Mutating a minibinder against a DUF5678 domain

The target is a DUF5678 domain-containing protein from the TACK group.

Target sequence: MSAVRDLLEYRRARLWFINNKERIRGSFSGKYVAILGERVIDNDSDKFLLIQRLWSRGIFPGPVLIERVD

Starting binder sequence: DKLKDKLKDLEKKDKGSSDSKKDRIIFIGAMGERFNRFMKRLEDSLKKLKEKAKKNKKDDETKEDIKELKKFIKDYKDQKKDFYEEPKEVKKAQ

A model of the two together, with the target as the first chain:
């Protein structure tokens, strides 16, 4: 598995988050979101619980972006 | 099975604000090797990109990839740091 693929997927998630921030805020204000590719794949108000679930699913660590939605 | 027993003991002693630190320590212990392997893969790739950029100084795409990979690595180092230090959710629980 190439780190270049991970970098590209992580960049894709970050750009998507930036470009869709208002729409994401409408659904997830006050929560942490996990973004893979161009989708919110999970969310939680508790960042630790979010990451723990992602880890158990084999998604964390990886090209998943985790951001707090203000 | 020893990890399961330790989790059960911590669950039984779940009293107050220290819970998130205990859960975090257990999670970091279980996550450690997989996280370290992932980070090593990113660091090795960064090294390779830096070597590529030295060989071709006109390769702007590689220079941009280096910048972005550094940020990716920093984001993940910051995630690990958050787990070792005072969690933000503990502060909210006051």
């Amino acid at each position: 598995m190439s780190a270049v693929r991970d970098l590209l997927e992580y960049r894709r998630a970050r750009l998507w988050f930036i470009n869709n921030k208002e729409r994401i805020r409408g659904s997830f204000s006050g929560k942490y979101v996990a973004i893979l590719g161009e989708r919110v794949i999970d969310n939680d108000s508790d960042k630790f619980l979010l990451i723990q679930r992602l880890w158990s699913r084999g998604i964390f660590p990886g090209p998943v972006l985790i951001e707090r939605v203000d | 099975d020893k990890l399961k027993d330790k989790l059960k003991d911590l669950e039984k002693k779940d009293k107050g604000s220290s819970d998130s630190k205990k859960d975090r320590i257990i999670f970091i212990g279980a996550m450690g090797e997989r996280f370290n392997r992932f980070m090593k893969r990113l660091e090795d790739s960064l090294k390779k990109l830096k070597e590529k950029a030295k060989k071709n100084k006109k390769d702007d795409e590689t220079k941009e990839d280096i910048k972005e990979l550094k940020k990716f690595i920093k984001d993940y180092k910051d995630q690990k740091k958050d787990f070792y230090e005072e969690p933000k959710e503990v502060k909210k629980a006051q």

All structures and outcomes here are computed, and none has been measured in an experiment.

1. The binder receives Leu42Met in helix 2, and Leu69Tyr and Asp75Tyr in helix 3. Leu42 grazes target Ala3, Leu69 rests on target Leu7, and Asp75 hydrogen-bonds to target Tyr10 and forms a salt bridge with Arg14. The variant is far less likely to bind, by the model, and the starting design remains the parent. No reliable placement emerges. Losing the carboxylate that serves two target residues may contribute, as may crowding near Leu7.

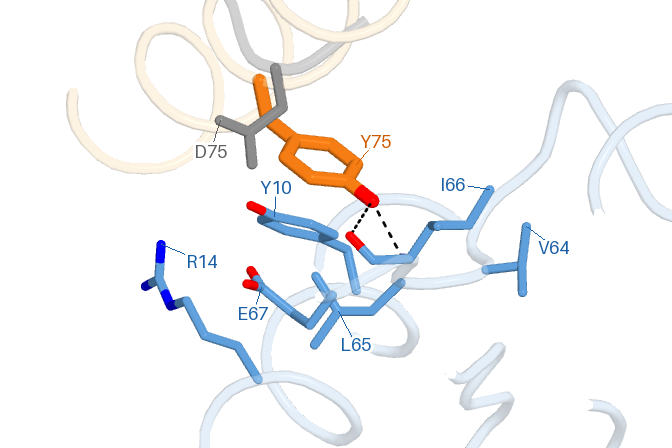
Asp75Tyr near target Tyr10 and Arg14, with the old side chain gray, the new one orange and target residues blue. In every panel, a dashed line is a polar contact in that particular model; only those that persist from model to model count as bonds in the text.

2. Arg34Phe, Asp75Val and Tyr76Val alter three hydrogen-bonding residues. Arg34 binds the target backbone at Trp55 and Phe60, Asp75 engages Tyr10 and Arg14, and Tyr76 covers Phe60 and Pro61 while bonding to the backbone of Gly62 and Val64. The modelled interface deteriorates sharply, and the mutations are dropped. The binder's position becomes uncertain, perhaps because none of the new side chains can hydrogen-bond.

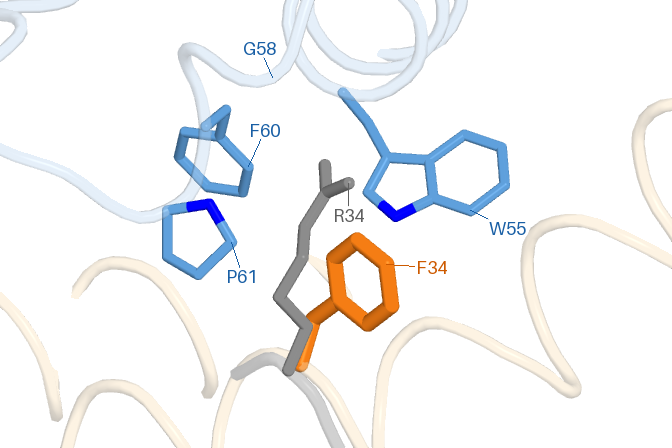
Arg34Phe beside target Trp55, Phe60 and Pro61.

3. This round combines Phe27Tyr, Asp65Leu and Lys71Leu. Phe27 lies against target Phe48, Ile51, Gln52 and Trp55; Asp65 touches target Leu7 and pairs with Arg11; Lys71 sits near the like charge of target Arg14. Predicted binding is about the same, so the parent stays. Tyr27 gains hydrogen bonds to target Ser56 and the Gln52 backbone but leaves Phe48 and Ile51. Leu65 gives up the salt bridge, while Leu71 removes the repulsion. Gains and losses may cancel.

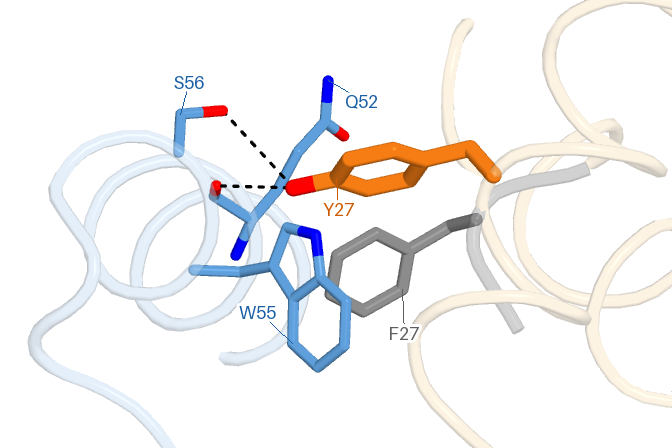
Phe27Tyr near target Gln52, Trp55 and Ser56, with the old binder laid onto the new pose.

4. Glu68Gln and Phe72Ile both fall in helix 3. Glu68 forms a salt bridge with target Arg11, and Phe72 lies across target Asp6, Leu7 and Tyr10. The variant is predicted to bind more weakly and is set aside. The model cannot place it with confidence. Glutamine lacks the charge and isoleucine the broad ring, and either loss could be responsible.

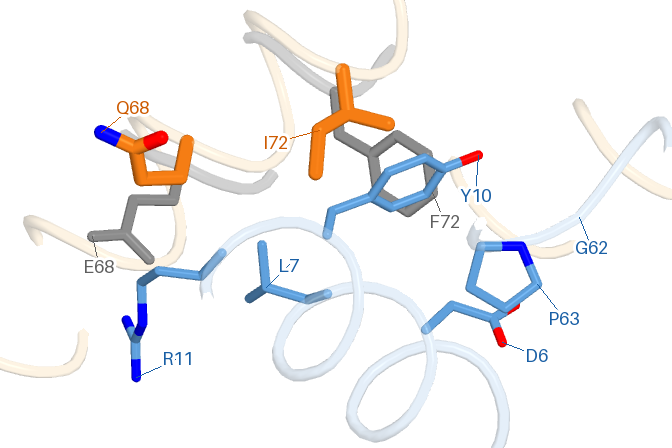
Phe72Ile and Glu68Gln near target Asp6, Leu7, Tyr10 and Arg11.

5. Glu64Gln changes a helix 3 residue with no lasting target contact, and Tyr76Met replaces the ring that meets the target loop around Phe60 and Gly62. The modelled interface improves, and this variant becomes the parent. Met76 keeps the Phe60 contact without the backbone hydrogen bonds. Binder Phe72 now also reaches target Gly62 and Pro63, and binder Gln79 reaches Phe60. Flexible methionine may let its neighbors settle closer, although Gln64, still out of contact, could also contribute.

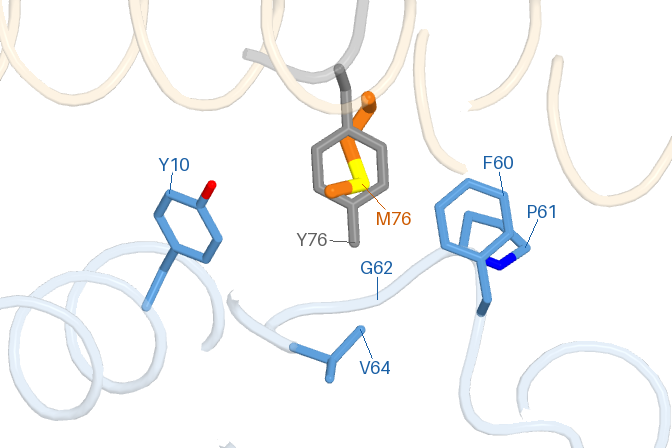
Tyr76Met beside target Phe60, Pro61, Gly62 and Val64.

6. The mutations are Ile28Leu, Leu42Arg and Glu68Arg. Ile28 has no persistent partner on the target, Leu42 rests on target Ala3, and Glu68 pairs with target Arg11. The combination is predicted to weaken binding greatly and is discarded. No dependable complex is obtained. Arg68 would put positive charge beside Arg11, and Arg42 would bring a charge to a small nonpolar contact, so there are at least two plausible causes.

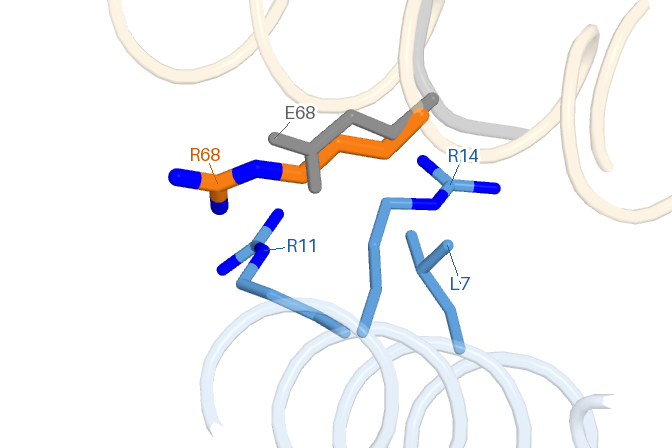
Glu68Arg near target Leu7, Arg11 and Arg14, with the variant laid onto the earlier design's pose.

7. Asp65Asn, Glu68Asp and Gln79Asn are conservative changes along helix 3. Both acids pair with target Arg11, and Gln79 touches target Phe60 and Ile66. The variant is predicted to bind more tightly and takes over as parent. Asn65 hydrogen-bonds to Arg11 and stays against Leu7, while Asp68 preserves a salt bridge. Asn79 adds a hydrogen bond to target Lys47 and a contact with Ile51. Compact polar groups may fit well here, and one acid seems enough for Arg11, but no single mutation can be credited.

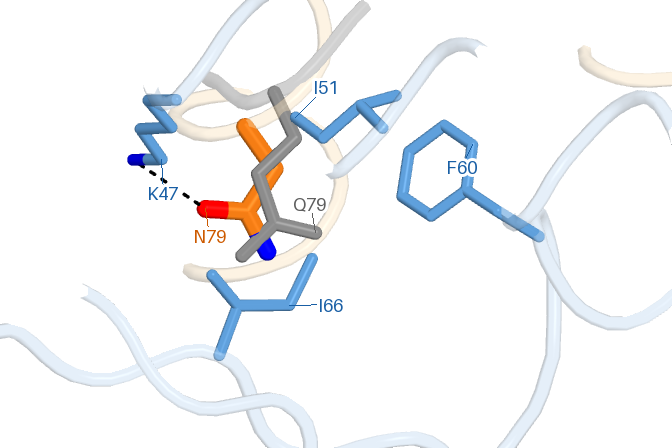
Gln79Asn among target Lys47, Ile51, Phe60 and Ile66.

8. Leu69Trp enlarges a residue touching target Leu7, while Phe72Val shrinks one spanning target Asp6, Leu7, Tyr10, Gly62 and Pro63. The result is far inferior by the score, and the parent is retained. Trp69 extends to target Ala3 and Val4, but Val72 keeps only Tyr10, and binder Asn65 and Asn79 each lose a contact. Added bulk at 69 apparently cannot replace a ring that links the target's first helix to its loop.

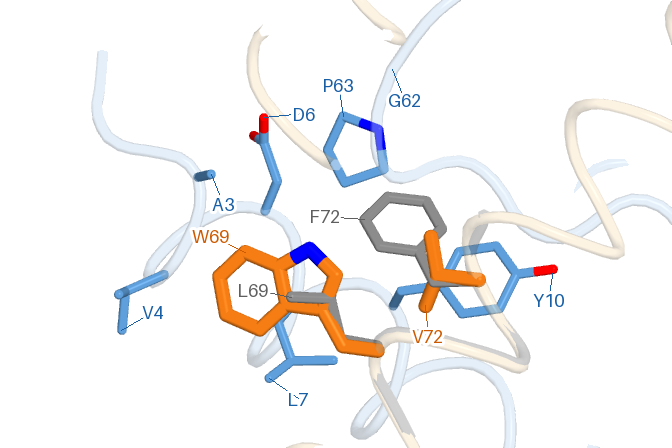
Phe72Val and Leu69Trp near target Ala3, Leu7, Tyr10 and Pro63.

9. Arg41Asn and Leu42Val shorten adjacent residues of helix 2. Arg41 brushes target Ser2, Ala3 and Asp6, and Leu42 rests on Ala3. The pair is predicted to weaken binding and is not kept. Both new residues only graze Ala3, and binder Phe72 loses target Asp6 and Leu7. Longer side chains may be needed to steady this end of the interface.

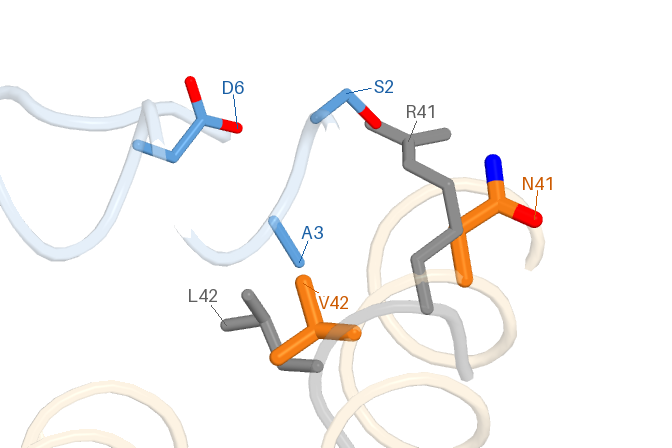
Arg41Asn and Leu42Val beside target Ser2, Ala3 and Asp6.

10. Met31Gln is paired with Asn79Ser. Met31 lies on target Trp55, and Asn79 contacts target Lys47, Ile51, Phe60 and Ile66. The modelled interface is essentially as good as before, and the parent stands. Gln31 stays against Trp55 and adds a hydrogen bond to it, whereas Ser79 retains only Phe60. Either the changes offset each other or both positions are tolerant.

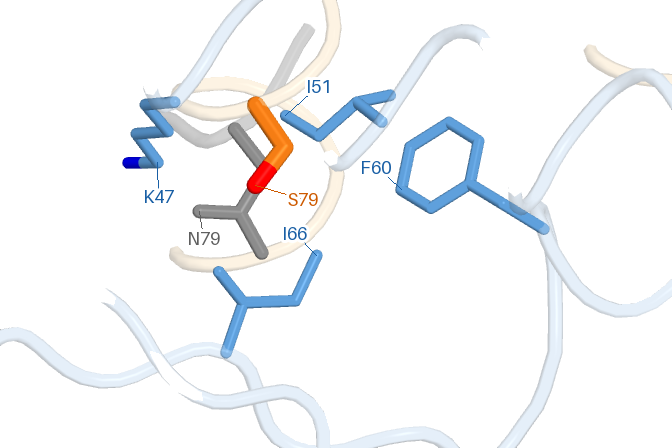
Asn79Ser among target Lys47, Ile51, Phe60 and Ile66.

11. Met31Val shortens the side chain against target Trp55, and Phe72Lys replaces the ring between target Leu7, Tyr10 and Pro63. The model finds binding much less likely, so neither is carried forward. It offers no trustworthy arrangement of the two chains. Lysine would put a charge into a largely nonpolar site, and valine may fall short of Trp55.

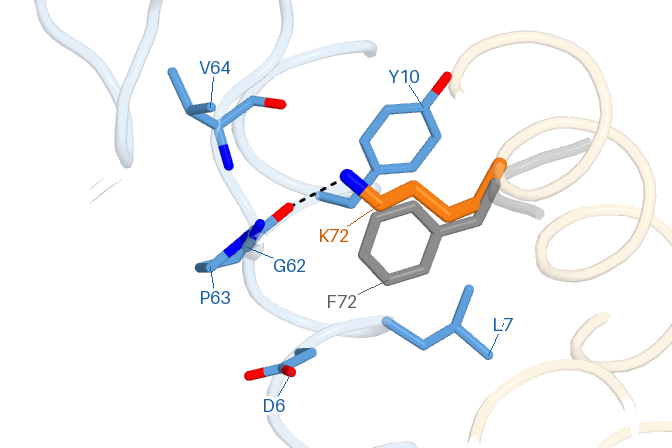
Phe72Lys near target Asp6, Leu7, Tyr10 and Pro63.

12. Asn65His and Leu69Ile change two residues that touch target Leu7, the first also hydrogen-bonding to target Arg11. The variant is inferior by the score and is dropped. Both replacements still meet Leu7, but the bond to Arg11 disappears and binder Leu42 leaves target Ala3. Since position 65 gave up its polar contact in round 3 without net cost, isoleucine's different branching may also matter.

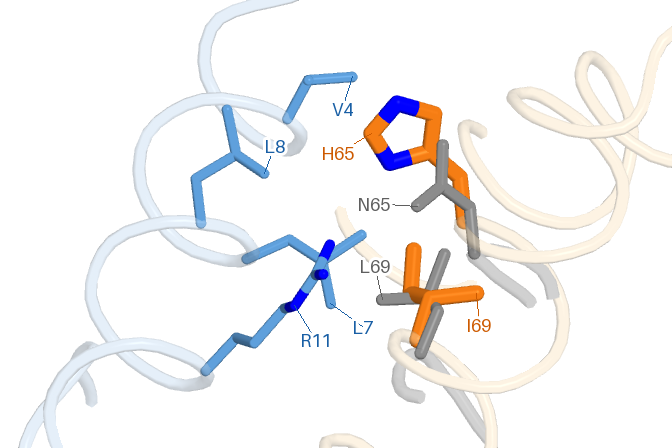
Asn65His and Leu69Ile near target Leu7 and Arg11.

13. Arg24His alters a helix 2 residue with no stable target contact in the parent, and Asn79Leu replaces the amide bonded to target Lys47. Predicted binding scarcely changes, and the parent is kept. His24 reaches target Phe48, and Leu79 lies against Lys47, Phe60 and Ile66, while binder Phe72, Met76 and Asp82 each shed a contact. Together with round 10, this suggests that the hydrogen bond at 79 is dispensable.

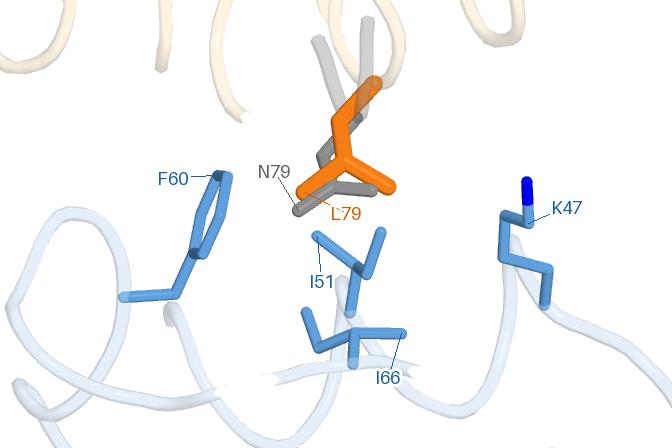
Asn79Leu among target Lys47, Ile51, Phe60 and Ile66.

14. Next come Arg24Tyr, Leu69Phe and Phe72Tyr. Arg24 is free of the target, Leu69 touches target Leu7, and Phe72 bridges the target's first helix and loop. The variant is predicted to bind much more weakly and is discarded. Tyr24 gains target Phe48 and Phe69 gains Ala3, but Tyr72 loses Gly62, and binder Leu42 and Met76 leave target Ala3 and Phe60. Extra bulk at 69 and 72 may disturb a close fit, though the contacts hardly explain so large a decline.

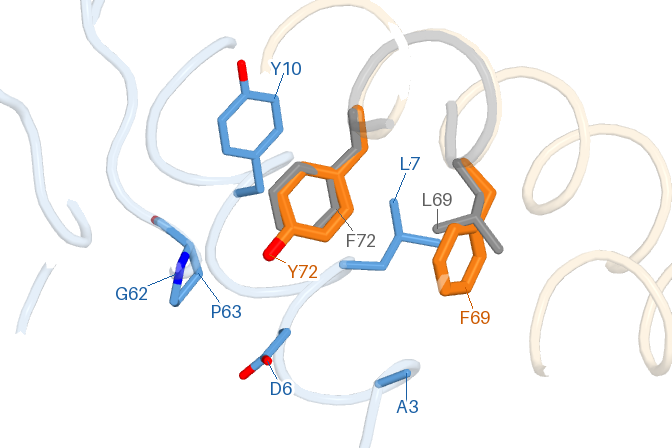
Phe72Tyr and Leu69Phe near target Ala3, Leu7, Tyr10 and Gly62.

15. Phe27Ile, Leu42Val and Ser45Pro all lie in helix 2. Phe27 now touches target Trp55, Leu42 meets target Ala3, and Ser45 skims Ala3 and Val4. The modelled interface deteriorates greatly, leaving the parent in place. The new residues keep similar partners, although binder Phe72 loses target Leu7. Contacts say little here; proline, which lacks a backbone NH, may distort the helix.

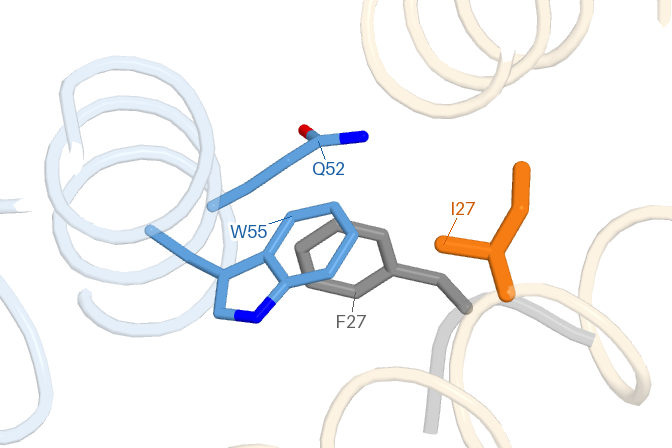
Phe27Ile beside target Gln52 and Trp55.

16. Leu49Phe in helix 2 and Pro87Leu in helix 3 change residues with no regular target contact. The pair is predicted to strengthen binding and is adopted. Phe49 lightly brushes target Val4 and Leu7, and Leu87 settles against target Phe48. Nonpolar contact thus extends at both ends of the interface, and removing proline may also steady helix 3. The two contributions cannot be separated.

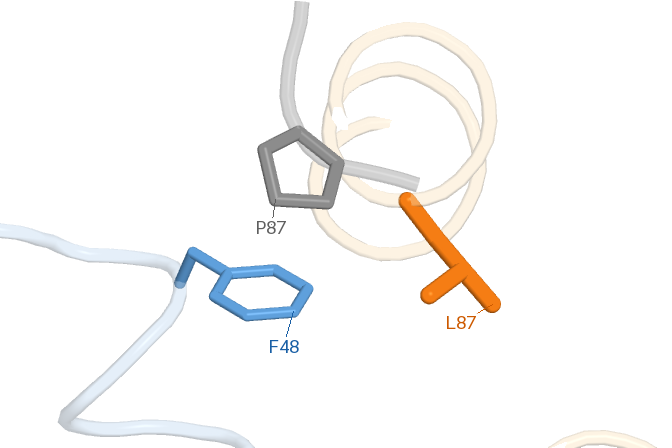
Pro87Leu beside target Phe48, with the old binder laid onto the new pose.

The best design is that of round 16, carrying Leu49Phe, Glu64Gln, Asp65Asn, Glu68Asp, Tyr76Met, Gln79Asn and Pro87Leu. It is predicted to bind much more tightly than the starting design, with a confidently modelled interface.

Final binder sequence: DKLKDKLKDLEKKDKGSSDSKKDRIIFIGAMGERFNRFMKRLEDSLKKFKEKAKKNKKDDETKQNIKDLKKFIKDMKDNKKDFYEELKEVKKAQ

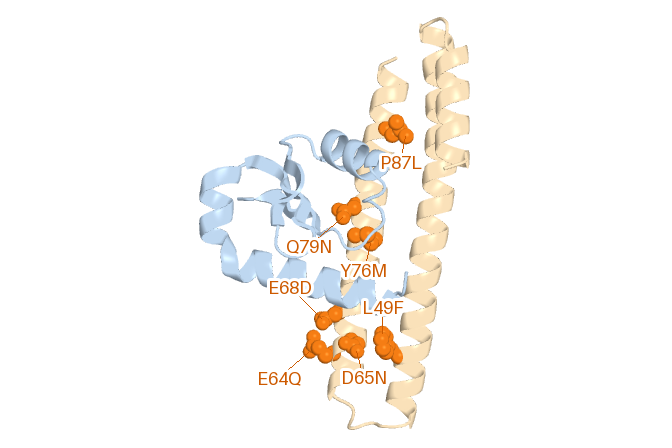
The final complex, with the target pale blue, the binder pale orange and side chains that differ from the start as orange spheres.

For this target, the predictions favor a closely fitted nonpolar core with polar partners along its edges. Binder Phe72 links target Leu7 and Tyr10 to Gly62 and Pro63, while Leu42 and Leu69 cover target Ala3 and Leu7. Every variant that changes one of these three fares worse, although always with other mutations present. Binder Phe35, Phe38 and Met76 cover the target's Phe60 loop, Met31 meets target Trp55, and Phe83 and Leu87 lie against target Phe48.

At the edges, the favored design sets acids at binder positions 68, 75 and 82 against target Arg11, Arg14 and Lys47. Binder Asn65 adds a hydrogen bond to Arg11, Arg34 binds the target backbone at Trp55 and Phe60, and Arg41 pairs with target Asp6. Position 79 appears tolerant, and 31 accepts glutamine. The predictions argue against aromatic bulk at 69, replacing the phenylalanine at 72, shortening 41 and 42, removing the acids at 68 and 75, and introducing proline into helix 2.